Interviewer: The target is a YceI family protein from Chloroflexota, possibly a single domain of it: MYTLSPDEKTALVMIYTHNSLLRGEAVVKESIRVSTWLRTDGAPEYIHLLKPQVLTIAANAVKTQTFNEMYFPTALAIAFHIVPPAHDPPDYDPTEANRIMQPVTLMVGAFTFRGKVRISAKTDLGSSIATSRVAWMSVYEVNISSPVLPQMGVLQVPMVIVRPLHVSFALEEQQATNPTN

The starting design is a minibinder of 71 residues: GIVEMLIIIKVKPDPKSDKLKVTIVIFTTDEDGKKHTYKYDGLIDEDTLKKIEKEFPGKLFILNSPPDDDN

Backbone model:
């Protein structure tokens, strides 16, 4: 039984790897903005999860496990979000000029994320990701599904952070329209 | 008998009450290898969800989404 320190809180989070989902209460400092936590200097080497549920996709099987607690290596996470209905205010300034929400499809291991990335109105997706040096990128208005886990259906999440170098960025035919061209 | 079971519970807040809207999908495999899917929709309180979690350790995964728009 883990007892929180006075400067700690828990937040219910979802973590994605190539072939698994982890859902649990992350132990974080009270001051932490959880939705963007992992892209900050305060990101831990191990995410401390209480009562995690783990769903693993193997070749012929989907398995679940539960644990009392887990220390999950942050380096193995390829996507992360807080669990709705919990949410944070936007992590961007909506009054910032010359920004657009580019629809995009991400291949995140066994999962497909359909959402939007915020890019300069004067550029395209390819140039934006090629010049970006961020360890984590925000994706908005995300619909999450998996062809190998139809049981999950479509999971709607307001915001997810992903590791850009661990995912594929794709434009479906409808998404490739650029109004400036 | 049942030899394998997976329970996925999709959960969202009910905008009209303190309860949770749930879709419970149960996947079973019997001794013959035949697979079955059962689906239930309902409203439950948080204490009931916690009881379900305790009843089926290691067989259950919860997926949460935001409340519906109501429009």
């Amino acid at each position: 039984m883990y007892t929180l320190s006075p400067d700690e809180k828990t937040a219910l989070v979802m973590i994605y790897t190539h072939n698994s989902l982890l859902r649990g209460e992350a132990v974080v400092k009270e001051s932490i903005r959880v939705s963007t936590w992992l892209r900050t200097d305060g990101a831990p080497e191990y995410i401390h999860l209480l009562k995690p549920q783990v769903l693993t996709i193997a070749a012929n099987a989907v398995k679940t496990q539960t644990f009392n607690e887990m220390y999950f290596p942050t380096a193995l996470a390829i996507a992360f979000h807080i669990v709705p209905p919990a949410h944070d205010p936007p992590d961007y300034d909506p009054t910032e000029a010359n920004r657009i929400m580019q629809p995009v499809t991400l291949m995140v291991g066994a999962f497909t994320f359909r959402g939007k990335v915020r890019i300069s109105a004067k550029t395209d997706l390819g140039s934006s990701i090629a010049t970006s040096r961020v360890a984590w990128m925000s994706v908005y208005e995300v619909n999450i599904s998996s062809p190998v886990l139809p049981q999950m259906g479509v999971l709607q999440v307001p915001m997810v952070i992903v590791r850009p170098l661990h995912v594929s960025f794709a434009l479906e035919e409808q998404q490739a329209t650029n109004p400036t061209n | 008998g049942i030899v394998e079971m997976l329970i996925i519970i999709k959960v969202k807040p009910d905008p009209k009450s303190d309860k949770l809207k749930v879709t419970i999908v149960i996947f079973t495999t019997d001794e013959d290898g035949k697979k079955h899917t059962y689906k239930y929709d309902g409203l439950i309180d948080e204490d009931t969800l916690k009881k379900i979690e305790k009843e089926f350790p290691g067989k259950l995964f919860i997926l949460n989404s935001p409340p519906d728009d109501d429009n």

Where do the two meet?

Designer: The binder's fourth strand lies against the target's Arg23, Gln53 and Thr64, with side chains reaching Met14, Leu21 and Leu55. Its first strand touches the target's Val62, Gln151 and Met152, and its tail reaches Pro84 and Gln156. All structures and binding outcomes here are computer predictions rather than measurements.

Interviewer: The first step puts arginine in place of the binder's Ile62, which rests on the target's Arg23 and forms backbone hydrogen bonds with Arg23 and Gln53. Is the variant predicted to bind less well?

Designer: Yes, less well, so the start remains the running best. The variant has no reliable placement. A positive charge beside the target's Arg23 is plausibly repelled.

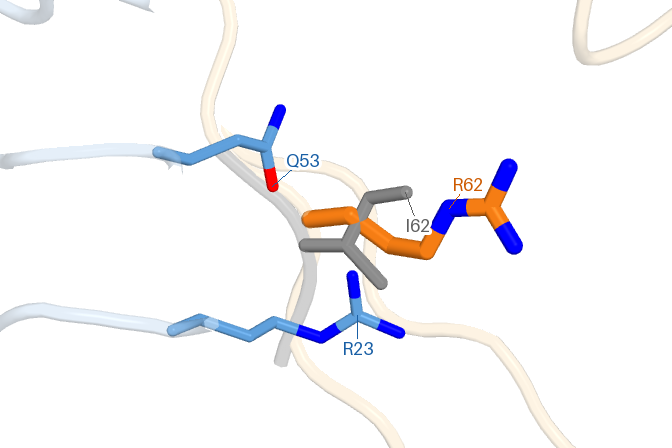
Arginine in place of Ile62 near the target's Arg23 and Gln53, with the old side chain gray, the new one orange and target residues blue. The close-ups each come from a single predicted structure, whose polar contacts are dashed; only those that persist from model to model count as bonds in the text.

Interviewer: Next is tyrosine in place of Ile8, a first-strand binder residue touching the target's Gln151. How should its predicted binding rank against the running best?

Designer: Below it. The ring reaches the target's Leu55 and Met152 as well as Gln151, but the binder's Leu60 loses its backbone hydrogen bond to the target's Thr64. The extra bulk may nudge the neighboring strand out of position.

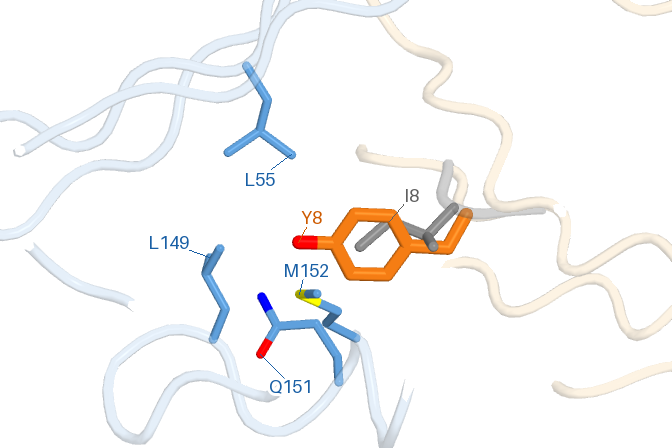
Tyrosine in place of Ile8, with the target's Leu55, Leu149, Gln151 and Met152.

Interviewer: The binder's Phe61, on the fourth strand, lies against the target's Met14, Leu21, Arg23, Gln53, Val54 and Leu55. Does leucine in its place hurt predicted binding?

Designer: Yes, badly, and no dependable pose emerges. Leucine is hydrophobic too, so I infer that side-chain shape matters here.

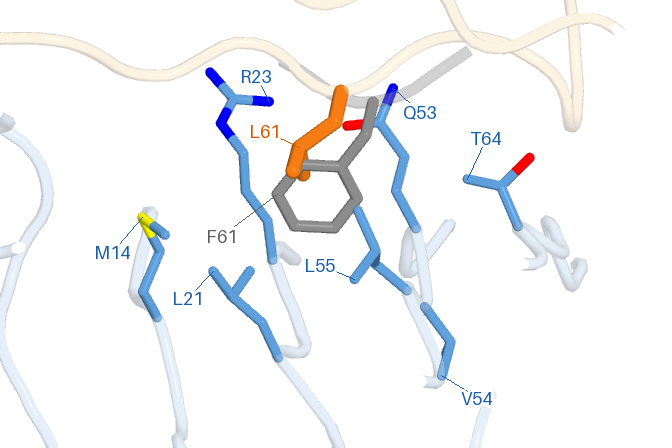
Leucine in place of Phe61, with target residues including Met14, Leu21, Arg23 and Leu55.

Interviewer: Does aspartate in place of the binder's Leu6, which touches the target's Val62 from the first strand, impair modelled binding?

Designer: No, it improves it, and this becomes the running best. Asp6 keeps the target's Val62, adds Lys63, and hydrogen bonds to Thr64, including its backbone. That polar anchor seems to outweigh the hydrogen bonds lost by the binder's Glu53, Gly58 and Leu60. The binder's Ile8, Lys10 and Val25 also settle against the target's Met152.

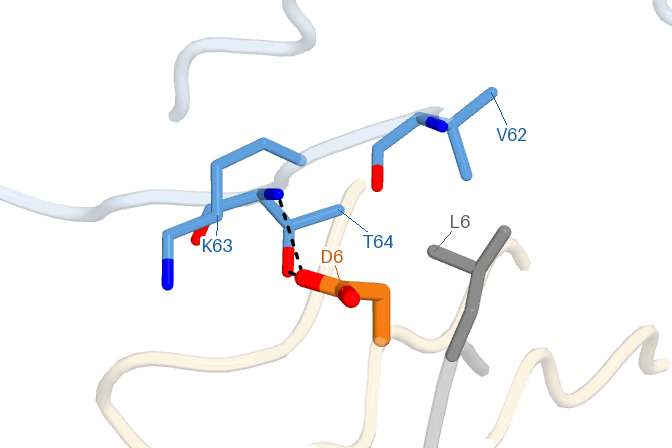
Aspartate in place of Leu6, with the target's Val62, Lys63 and Thr64.

Interviewer: The binder's Asn64 hydrogen bonds to the target's Arg23 and touches Val83. Do the predictions make aspartate in its place worth pursuing?

Designer: Not for binding, which is about the same, so the running best stands. The hydrogen bond becomes a salt bridge and the Val83 contact stays. Perhaps the cost of stripping water from a charge cancels the gain.

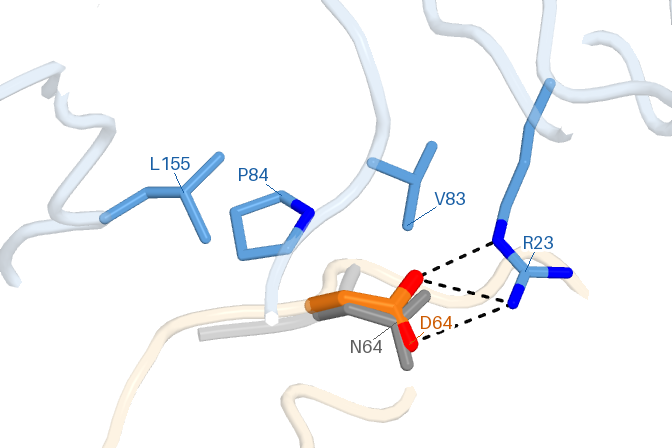
Aspartate in place of Asn64, with the target's Arg23, Val83, Pro84 and Leu155.

Interviewer: Now come glutamine in place of the binder's Glu4, alanine in place of Ile7 and lysine in place of Leu63. On the target, Glu4 forms a salt bridge with Lys63, Ile7 grazes Thor64's edge of the site, and Leu63 nestles against Met152 and Leu155. Is this variant expected to bind less well?

Designer: Yes, far less well, with no trustworthy pose. Burying lysine among hydrophobic residues is a reasonable suspect, but no edit is isolated.

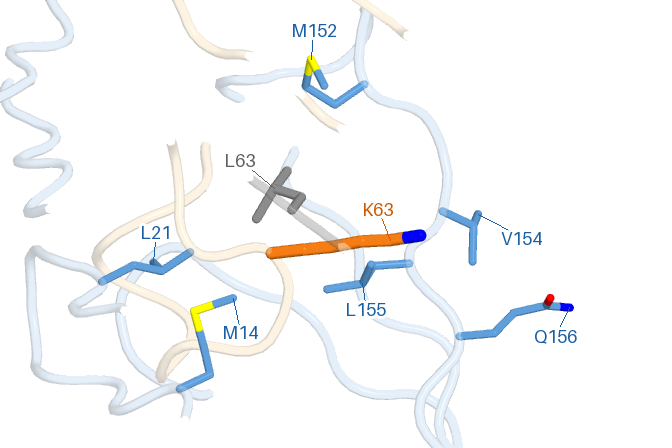
Lysine in place of Leu63, overlaid on the running best's pose, with target residues including Met152 and Leu155.

Interviewer: The binder's Phe27, on the second strand, sits against the target's Val62 and Leu149. Where does tyrosine in its place rank for predicted binding?

Designer: Far below the running best, and its placement is uncertain. Tyrosine adds only a hydroxyl, which may find neither room nor a hydrogen-bond partner on that nonpolar surface.

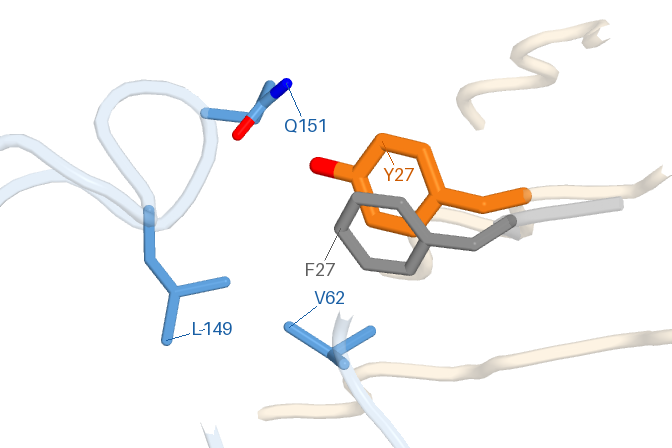
Tyrosine in place of Phe27, overlaid on the running best's pose, with the target's Val62, Leu149 and Gln151.

Interviewer: Does isoleucine in place of the binder's Glu4, the salt-bridge partner of the target's Lys63, hurt computed binding?

Designer: No, it is essentially unchanged, and Glu4 stays. Ile4 makes no lasting target contact, while the binder's Gly58 gains a backbone hydrogen bond to the target's Thr66. The salt bridge appears dispensable.

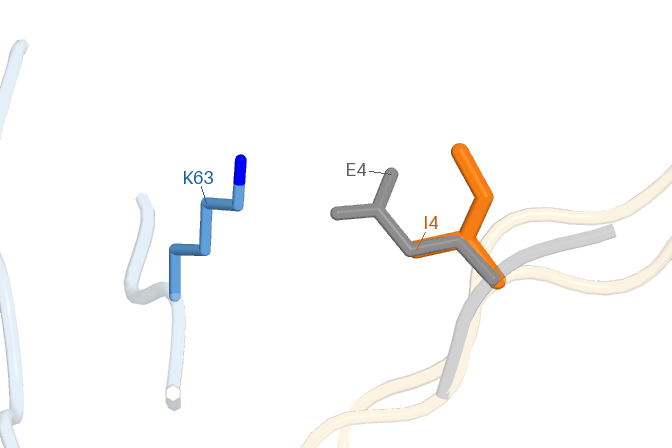
Isoleucine in place of Glu4, with the target's Lys63.

Interviewer: The binder's Lys35, on the third strand, has no consistent contact with the target. Is proline in its place predicted to impair binding?

Designer: No, binding is left intact, and the running best is unchanged. Proline also stays clear of the target. It often disrupts strands, but this position apparently tolerates it.

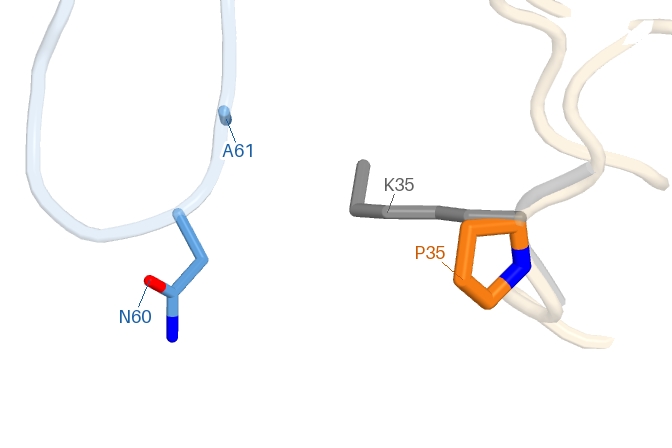
Proline in place of Lys35, with the target's Asn60 and Ala61.

Interviewer: The next step combines leucine in place of the binder's Asp6, phenylalanine in place of Leu60 and valine in place of Ile62. On the target, Asp6 grips Thr64, Leu60 skims Gln53, Thr64 and Thr66, and Ile62 bonds to Arg23 and Gln53. Is it worth pursuing, going by the prediction?

Designer: No, it binds worse in the model. Phe60 leans on the target's Gln53 and Thr66 and bonds through its backbone to Thr64. However, Leu6 touches only the target's Val62, Val62 of the binder lacks the backbone bond to Arg23, and the Glu4 salt bridge disappears. Losing Asp6 probably contributes, given its earlier benefit alone.

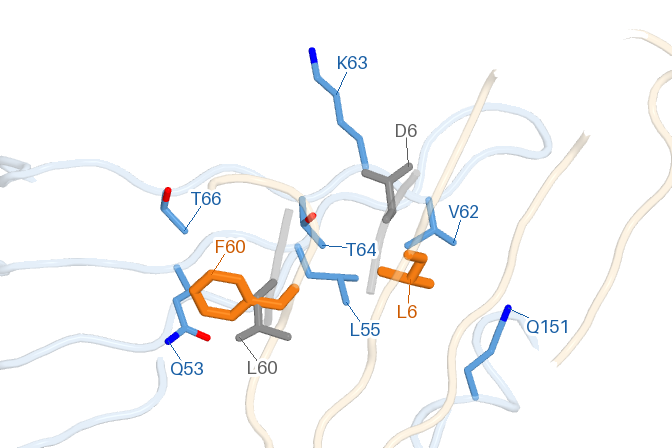
Leucine in place of Asp6 and phenylalanine in place of Leu60, with target residues including Gln53, Val62, Thr64 and Thr66.

Interviewer: With asparagine alone in place of the binder's Leu60, which only brushes the target's Gln53, Thr64 and Thr66, is binding predicted to be weaker?

Designer: Yes, much weaker, with no convincing pose. Such light contacts don't explain that. Leucine may instead support the binder's own fold and hold the fourth strand in place.

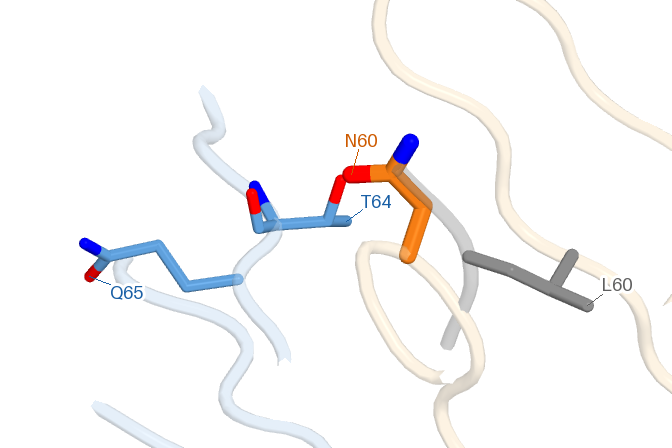
Asparagine in place of Leu60, overlaid on the running best's pose, with the target's Thr64 and Gln65.

Interviewer: Now take asparagine in place of the binder's Asp6, serine in place of Thr23 and lysine in place of Leu60. Asp6 bonds to the target's Thr64, Thr23 grazes its Gln151 and Met152, and Leu60 makes those same light contacts. How does predicted binding rank?

Designer: Far below the running best, without a reliable pose. Another polar residue at binder position 60 fits the previous result, though the other edits could share responsibility.

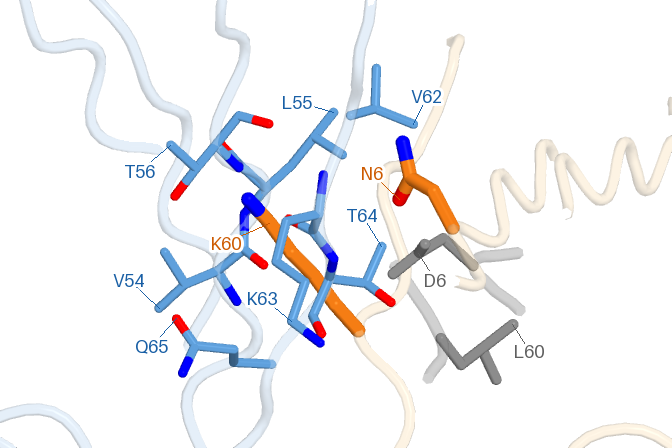
Asparagine in place of Asp6 and lysine in place of Leu60, overlaid on the running best's pose, with target residues including Val62, Lys63 and Thr64.

Interviewer: The binder's Phe61 now touches the target's Met14, Leu21, Leu22, Arg23, Gln53, Val54 and Leu55. Does tryptophan in its place hurt predicted binding?

Designer: Yes, severely. Trp61 keeps most of those partners, trading Met14 for Thr64. The binder's Leu63 picks up the target's Met14, but Asp6 leaves the target's Val62 and Ile8 leaves its Leu149. The larger ring may wedge the surfaces out of alignment.

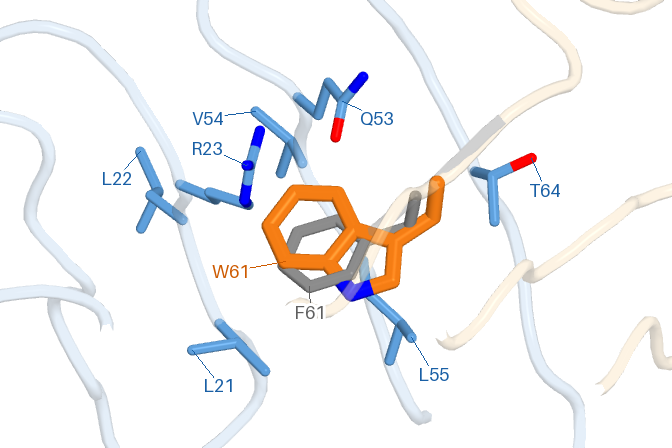
Tryptophan in place of Phe61, with target residues including Leu21, Arg23, Leu55 and Thr64.

Interviewer: Next are threonine in place of the binder's Val25, aspartate in place of Asn64 and alanine in place of Pro66. On the target, Val25 touches Gln151 and Met152, Asn64 meets Arg23 and Val83, and Pro66 lies on Pro84 and Gln156. Do they impair modelled binding?

Designer: No, they improve it, and all three enter the running best. Thr25 keeps only the target's Gln151, while Asp64 forms a salt bridge with its Arg23 and adds Pro84. Ala66 gains a backbone-to-backbone hydrogen bond with the target's Gln156, perhaps because alanine has the amide hydrogen that proline lacks. The binder's Ser65 also reaches the target's Leu155. Asp64 alone made little difference, but I can't assign the gain to one edit.

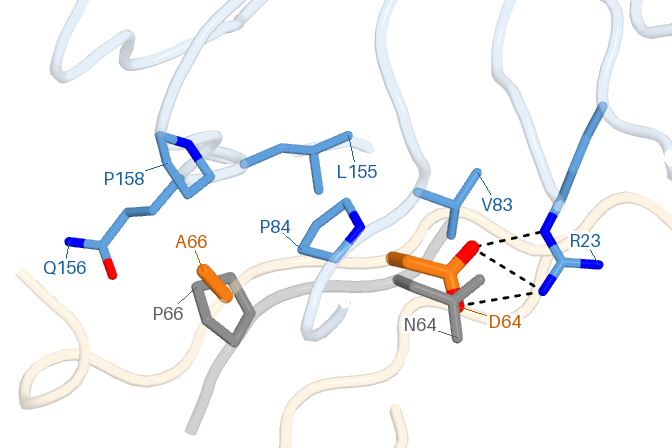
Aspartate in place of Asn64 and alanine in place of Pro66, with target residues including Arg23, Pro84 and Gln156.

Interviewer: The binder's Phe61 still spans the target from Met14 and Leu21 to Leu55. Is valine in its place worth pursuing for predicted binding?

Designer: Yes, it is predicted to bind better and becomes the running best. Val61 touches just the target's Gln53, Val54, Leu55 and Thr64, while the binder's Leu63 gains the target's Leu21 and Leu55. Valine suits strands and may leave room for that neighbor. Smaller size alone can't explain it, since leucine fared poorly, although in an earlier design.

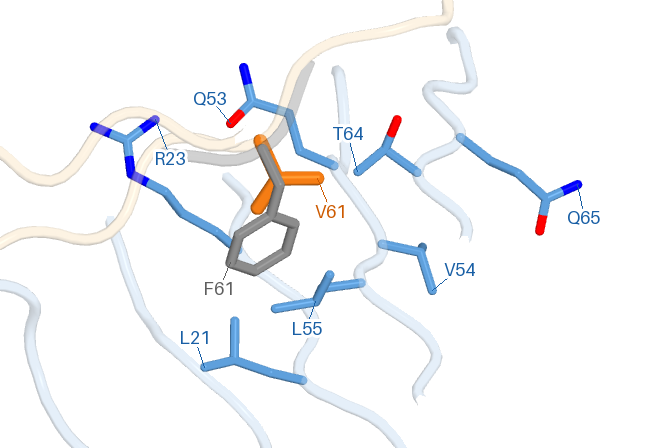
Valine in place of Phe61, with target residues including Gln53, Val54, Leu55 and Thr64.

Interviewer: The binder's Glu4 lies against the target's Lys63 in a salt bridge. With lysine in its place, is the variant expected to bind less well?

Designer: Yes, far less well, and no credible pose is found. Since isoleucine was tolerated, repulsion between the lysines is a likelier cause than the missing salt bridge.

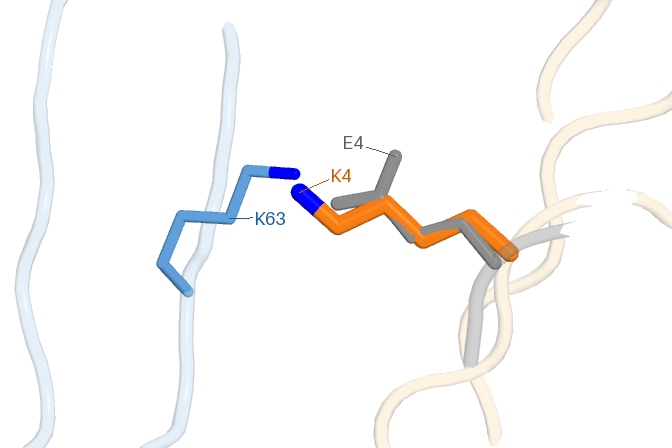
Lysine in place of Glu4, overlaid on the running best's pose, with the target's Lys63.

Interviewer: Which design comes out best overall?

Designer: The one carrying Asp6, Thr25, Val61, Asp64 and Ala66, which has a confidently modelled interface and is predicted to bind far better than the start: GIVEMDIIIKVKPDPKSDKLKVTITIFTTDEDGKKHTYKYDGLIDEDTLKKIEKEFPGKLVILDSAPDDDN

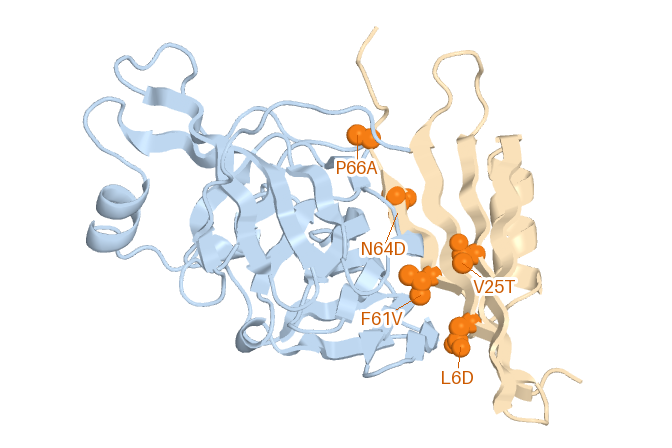
The final complex, with the target pale blue, the binder pale orange and side chains that differ from the start as orange spheres.

Interviewer: What does this target want from a binder?

Designer: The predictions favor backbone hydrogen bonds from binder positions 58, 59 and 62 to the target's Thr66, Thr64 and Gln53, reinforced by Asp6 bonding to Thr64. Hydrophobic packing comes from the binder's Ile8, Phe27, a compact Val61 and Leu63, which together cover the target's Leu21, Leu55, Val62, Leu149, Met152 and Leu155. At the far end, the binder's Asp64 faces the target's Arg23 and Ala66 bonds to its Gln156, an arrangement favored as a package with Thr25.

They disfavor positive charges at binder positions 4 and 62, which face the target's Lys63 and Arg23, and probably at 63. They also weigh against tyrosine at 8 or 27, leucine or tryptophan at 61, and a polar replacement for Leu60, however little it touches the target.